Editing an antibody against a helical surface of ferrochelatase

The surface covered by the antibody was formed by two largely helical stretches of a ferrochelatase from Nitrososphaerota. One mixed aliphatic side chains with serines, an asparagine and a tyrosine. The other ran from a pair of arginines through a phenylalanine and a glycine turn into a further helix. All structures and binding outcomes described here were computed, and none was measured.

The target sequence, possibly a single domain of the enzyme, was: MLPKNGYHYDRLKSSLERALSVLGDSSKQNLLLYLTTHGISFEEGQCSVAEIENALRRVFGSGSTIITDRMHRELQSIPE

The starting design, a pair of heavy and light variable domains, was: VH: EVKLVESEGGLVQPGSSMKFSCTASGFTFSDYFMAWVRQVPGKGLEWVANINPSGRDADYLDSLKSRFIISRDNAKNILYLQMSSLKSEDTATYYCARIELPFVFDYWGQGTTLTVSS VL: DIVMTQSQKFMSTSVGDRVSVTCKASQNVLNFVAWYQQKPGQSPKALIYSASNRLSGVPDRFTGSGSGTDFTLTINNVQSEDLAYFCQQHFGGRFTFGGGTKLEIK

Backbone model:
């Protein structure tokens, strides 16, 4: 098992969740469910940052950068 | 008091080009996604394009992507729409709009009318 | 393209009534739906975002509901003005609007 995204899945998921908070809780939960039902798995490090970003761009187009920029900042701020 | 003011519209012939501007005030323009939305009289609204805060990334209605360019000047607080190869079906009232998260057009300009007619 | 269908183009009502305006998406758009009001000769005004959240300053007589493909704007205590209501989705990087529903006040 390898966390090849440079982060354990729990750090990646929590960083995404904090980034999604800009949308409000209801929209965040709907989007998380959508991602998991459309091939994004947060278990065992089975997803990458790139896969999440591609999925968000499919949903929001250029608007996805608000979320992905926040997610990147969250990932960088979490110590090893 | 968010304010969005579109430039004056006009009557042009098919094949012409035209550029609309929208002057923004009352908010930090460079923090917001901005959009153009158009409306044919008696019809519903049609989204034309949107642009991210930096101006580097844009989405377009697919049928307009080859002819319309959205851009912004954050130093001057101006949103632009460059329209080329205009057709009669582009006749509409064009609105400048601000996008608030999660993705609603929360403020609109008064609209400016483009008529494309031979 | 995600099509937003407002099957009722006109609805007859009276001042004080409760009216429900419906909107159906051609595919699942989660809760990313907004509602707008437009008075004749004026630009649209946003009422609801994320299916059910009112924008600041919007009276609580406007209520949004729904998720997935079926969305409703409920208007309590209808006022005496001729108004049109539009739904809008943002999913797949695109915005599309319903064709609108105009209230005809008796």

Residues were numbered sequentially along each chain, without a standard antibody scheme. Each round made one edit to the working design, the best found up to that point, and was judged against it.

The first round made heavy F103M in CDR-H3, where the phenylalanine rested against target F60 and G63. The predicted effect was neutral, and the edit was not kept. Methionine reached the same residues, although some packing by heavy D59 and light L30 disappeared. A flexible hydrophobic side chain could apparently stand in for the ring.

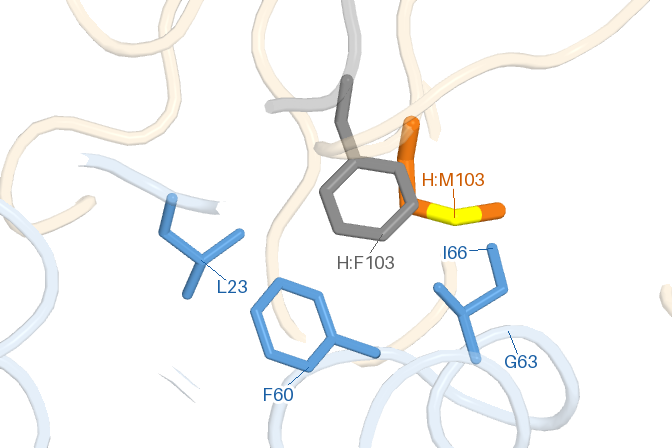
Heavy F103M is shown near target L23, F60, G63 and I66, with the old side chain gray, the new one orange and target residues blue. Dashes in these pictures mark polar contacts in a single prediction; the description keeps to bonds found in a majority of the models.

Round two introduced light N31F in CDR-L1, replacing an asparagine that hydrogen-bonded to target S26. The variant was less likely to bind, by the model, and was set aside. No reliable pose emerged, so its contacts could not be read, but a phenyl ring could not have supplied the amide's hydrogen bond.

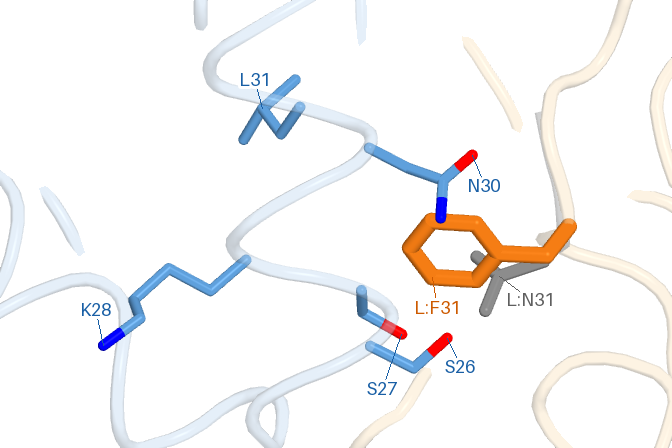
Light N31F is laid onto the earlier design's pose beside target S26, S27, N30 and L31.

Round three enlarged the ring lying on target F60 and G63 with heavy F103W. Predicted binding was essentially unchanged, and phenylalanine stayed. Tryptophan additionally reached target L23, while the salt bridge from heavy D57 to target R57 and the packing of heavy D59 on target G61 were lost. Gains and losses may have canceled, and the position seemed tolerant of different large hydrophobic residues.

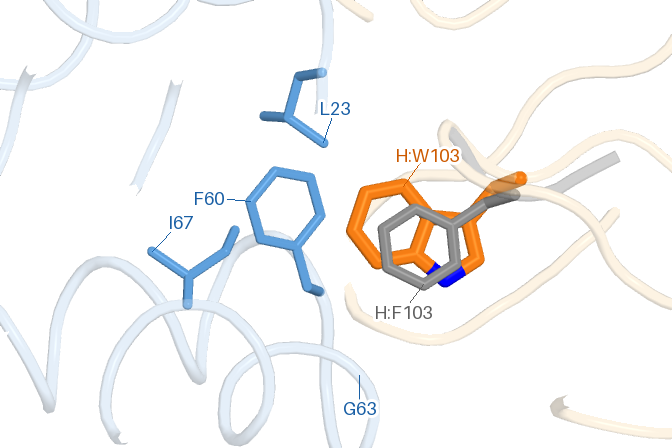
Heavy F103W is shown with target L23, F60, G63 and I67.

In round four, heavy D59K reversed a charge in CDR-H2. The aspartate lay against target G61 and S62 and hydrogen-bonded to both the backbone and side chain of that serine. The edit was computed to be unfavorable and was dropped. The complex could not be modelled with confidence. Lysine cannot accept hydrogen bonds through its side chain, and its charge may have been unwelcome near target R57.

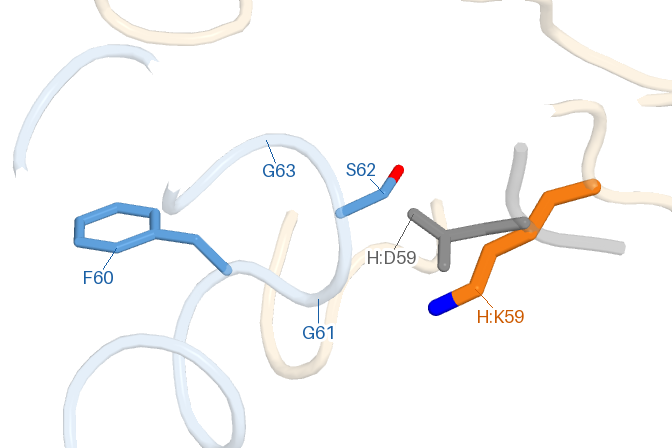
Heavy D59K is shown beside target F60, G61, S62 and G63.

Round five applied heavy L101P to a CDR-H3 leucine that touched target V22 and I66. This edit was predicted to boost binding and entered the working design. Proline kept the contact with target I66 but gave up V22. Since it restricts the backbone, it may have steadied the loop together with the neighboring heavy P102.

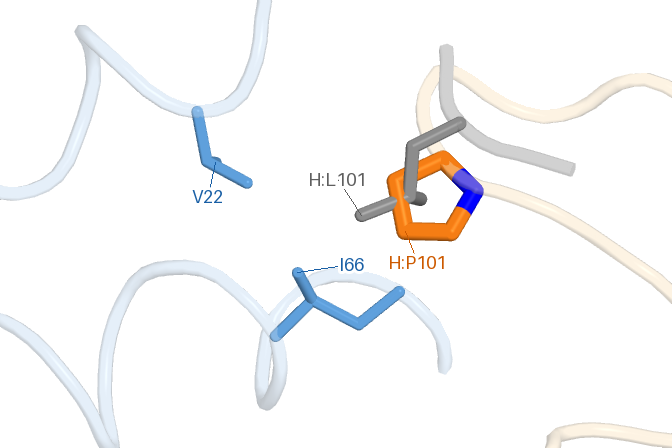
Heavy L101P is shown with target V22 and I66.

Heavy E100L, in round six, replaced a CDR-H3 glutamate that had no persistent contact with the target. It made no appreciable difference to predicted binding and was not retained. Leucine found no lasting partner either, which suggested that the target was largely indifferent to this side chain.

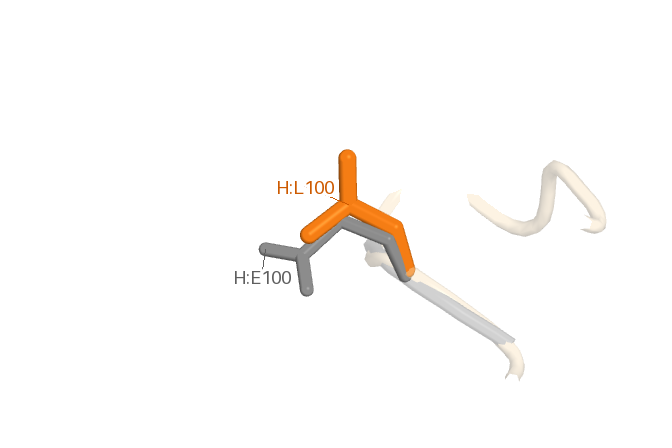
Heavy E100L is shown with no target residue close enough to be drawn.

Round seven made light R94T in CDR-L3, at another residue without a stable target contact. The predicted effect was positive, and threonine joined heavy P101 in the working design. It formed no steady contact of its own, so the contacts did not explain the gain. Removing a positive charge from a loop that approached target R58 was one possible cause.

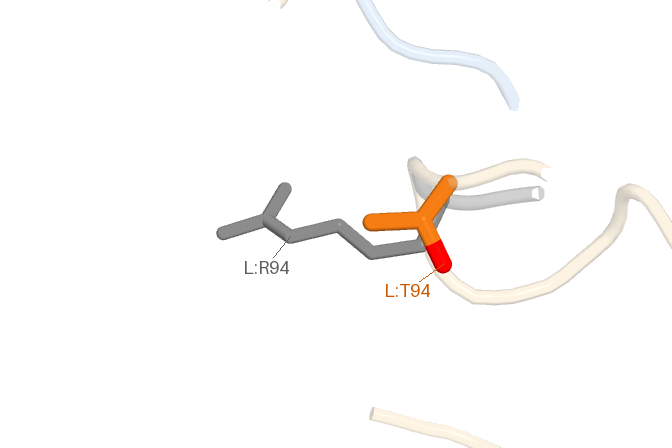
Light R94T is shown with no target residue near enough to appear.

In round eight, light G93I added a branched side chain to a CDR-L3 glycine whose backbone hydrogen-bonded to that of target V59. The model rated the variant less likely to bind, and glycine remained. The hydrogen bond survived, isoleucine touched target G61, and light N31 gained packing on target S27. The likely cost lay in the loop itself, because isoleucine resists backbone angles that glycine adopts easily.

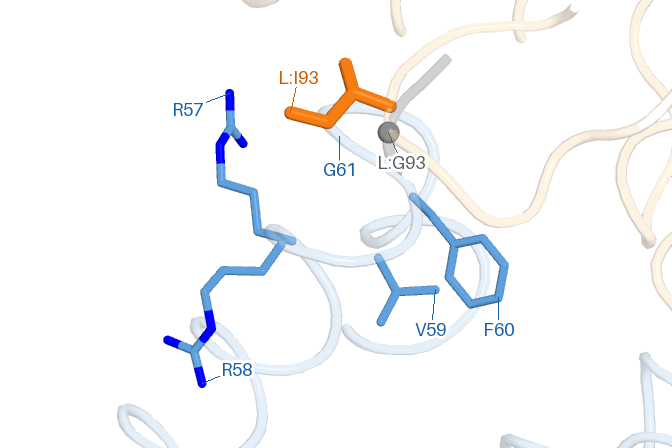
Light G93I is shown along target R57 to G61.

Round nine tested light N31S, shortening an asparagine that by then hydrogen-bonded to both target S26 and S27. The edit was predicted to diminish binding and was discarded. Serine held only the bond to target S27. New contacts elsewhere, including heavy F103 with target I67 and light F32 with target L31, did not compensate. The longer amide was probably needed to span both serines.

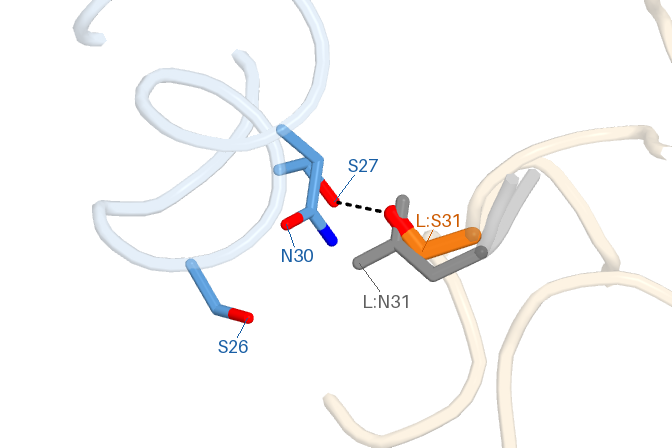
Light N31S is shown with target S26, S27 and N30.

Round ten revisited light N31F, now with heavy P101 and light T94 present and the asparagine bonded to target S26 and S27. The predicted effect was strongly negative, so asparagine stayed. This time a pose was obtained, with the ring against target S27 and N30 and neither hydrogen bond left. Nonpolar packing appeared a poor substitute on this polar patch.

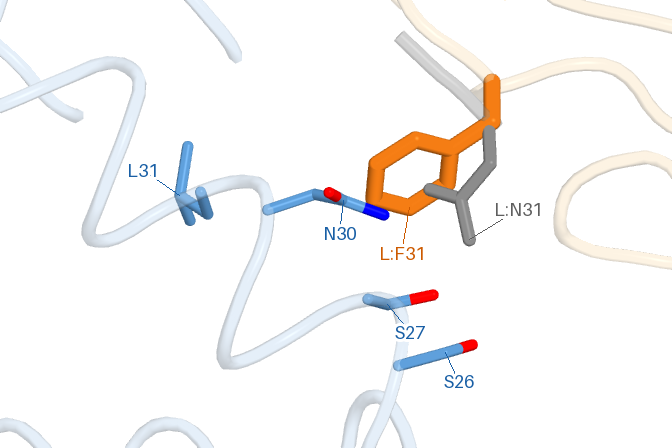
Light N31F is shown with target S26, S27, N30 and L31.

Heavy N50K, in round eleven, altered a CDR-H2 asparagine that hydrogen-bonded to target S62. The variant was far less likely to bind, by the model, and was rejected. It yielded no dependable pose. As at heavy position 59, a long, positively charged side chain may have been hard to accommodate around this serine.

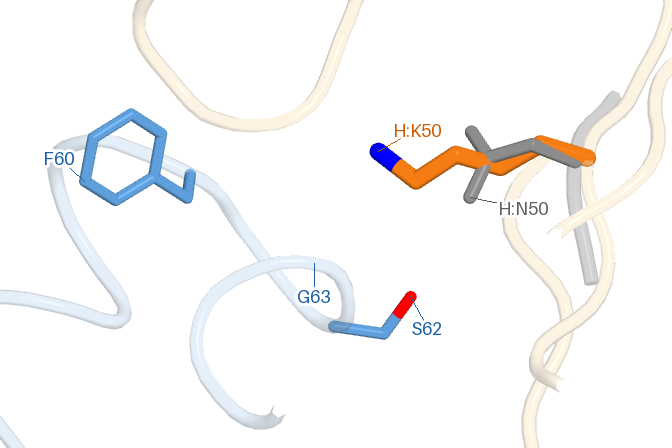
Heavy N50K is shown near target F60, S62 and G63.

Round twelve made heavy F33L in CDR-H1, where the ring covered target S62, G63 and I66. The change was computed to be favorable and was carried forward. Leucine retained target G63 and I66 but left S62, while heavy P53 gained a contact with target I66 and heavy F103 lost one. The smaller side chain perhaps let the heavy loops settle more comfortably around the helix.

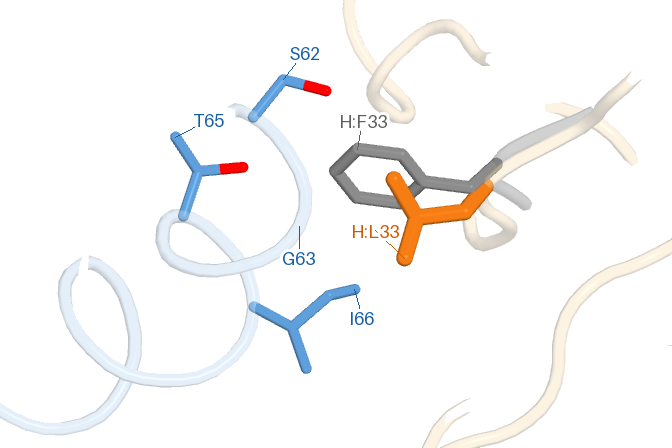
Heavy F33L is shown with target S62, G63, T65 and I66.

In round thirteen, heavy P101W replaced the proline resting on target I66. Binding was predicted to diminish, and proline was retained. Tryptophan spread across target V22, L23, I66 and I67, and light F91 reached target F60. However, heavy P53 left target I66, heavy F103 left target L23, and light S50 lost its hydrogen bond to target S27. With both leucine and tryptophan having fared worse than proline, compactness or rigidity seemed to matter more here than coverage.

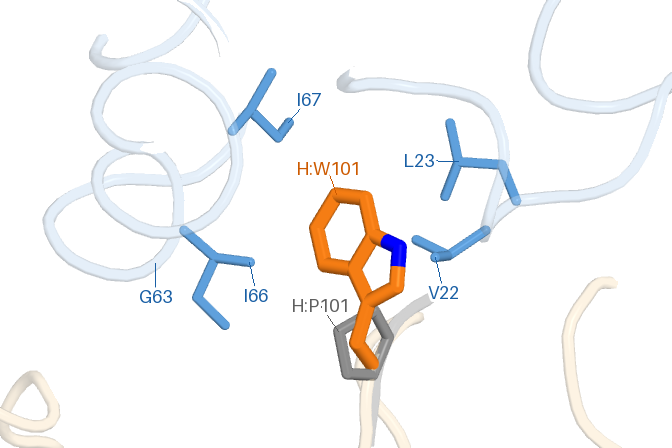
Heavy P101W is shown with target V22, L23, G63, I66 and I67.

Round fourteen exchanged the adjacent proline, which touched target L23, through heavy P102L. The predicted effect was negative, and the working design stood. Leucine met the same target residue, so the contacts offered no explanation. The proline may have contributed mainly by shaping CDR-H3.

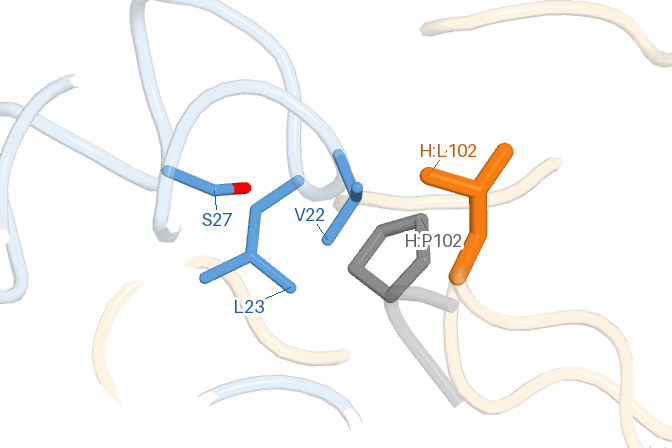
Heavy P102L is shown with target V22, L23 and S27.

Round fifteen used heavy D59N to neutralize the aspartate that lay on target G61 and S62 and hydrogen-bonded to the latter. This was computed to be unfavorable and was not adopted. Asparagine preserved the hydrogen bonds and the contact with target G61, losing only the packing on S62. Together with the lysine result, this suggested that the negative charge mattered, perhaps by strengthening those bonds or complementing target R57.

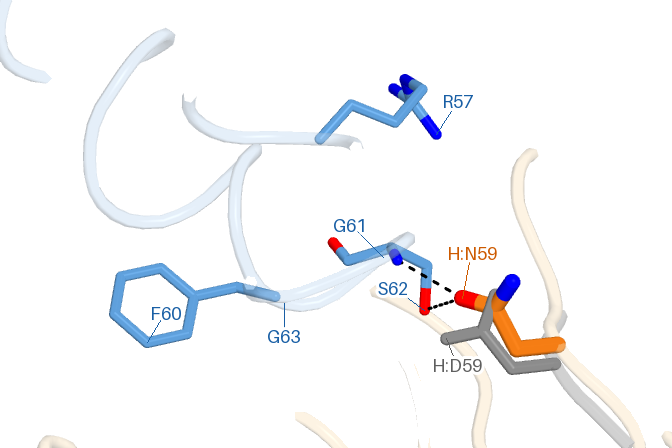
Heavy D59N is shown with target R57 and F60 to G63.

In round sixteen, light F32V shrank a CDR-L1 residue that spanned target L23, S27 and F60. The edit was predicted to diminish binding sharply and was left out. Valine reached only target F60, and light G93 lost its backbone hydrogen bond to target R58, although heavy F103 picked up target I67 and light L30 picked up target L31. The ring had probably served as a bridge between the two target stretches, a gap too wide for valine.

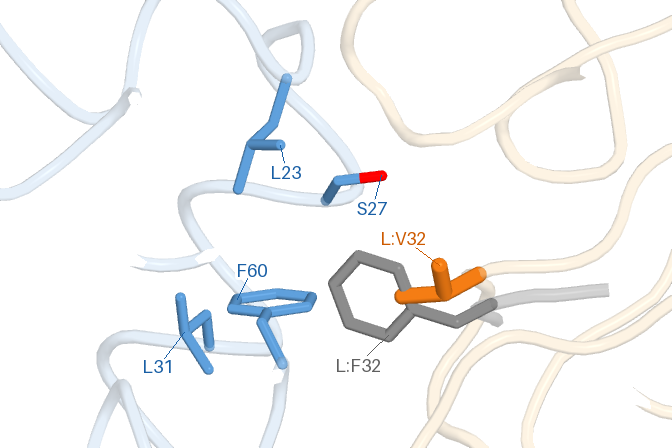
Light F32V is shown with target L23, S27, L31 and F60.

The best design overall therefore carried heavy L101P, light R94T and heavy F33L. By the model, it was far more likely to bind than the starting design, and its interface was predicted with confidence.

Its sequence was: VH: EVKLVESEGGLVQPGSSMKFSCTASGFTFSDYLMAWVRQVPGKGLEWVANINPSGRDADYLDSLKSRFIISRDNAKNILYLQMSSLKSEDTATYYCARIEPPFVFDYWGQGTTLTVSS VL: DIVMTQSQKFMSTSVGDRVSVTCKASQNVLNFVAWYQQKPGQSPKALIYSASNRLSGVPDRFTGSGSGTDFTLTINNVQSEDLAYFCQQHFGGTFTFGGGTKLEIK

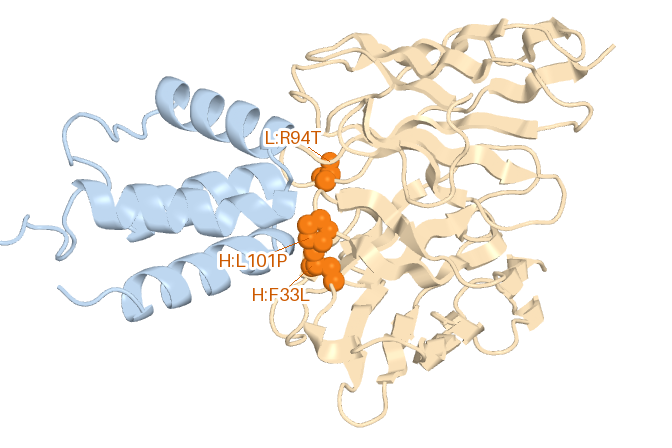
The whole final complex is shown with the target pale blue, the binder pale orange and the side chains that differ from the start as orange spheres.

Across the hydrophobic patch of target L23, F60, G63 and I66, the predictions favored a large ring at light 32 and a sizeable nonpolar residue at heavy 103, where phenylalanine, methionine and tryptophan were comparable. They preferred leucine to phenylalanine at heavy 33, and proline at heavy 101 and 102. The polar patches called for asparagine at light 31 against target S26 and S27, and for asparagine at heavy 50 and aspartate at heavy 59 around target S62. Glycine was preferred at light 93, whose backbone paired with target R58 and V59, and threonine over arginine beside it. Heavy D57 and light L30, S50, H90, F91 and G92 also formed part of the interface but were never varied. The predictions weighed against lysine near target S62, neutralizing heavy D59, shortening light F32, replacing the amide at light 31, and adding bulk at heavy 101 or light 93, even where that bulk touched more of the target.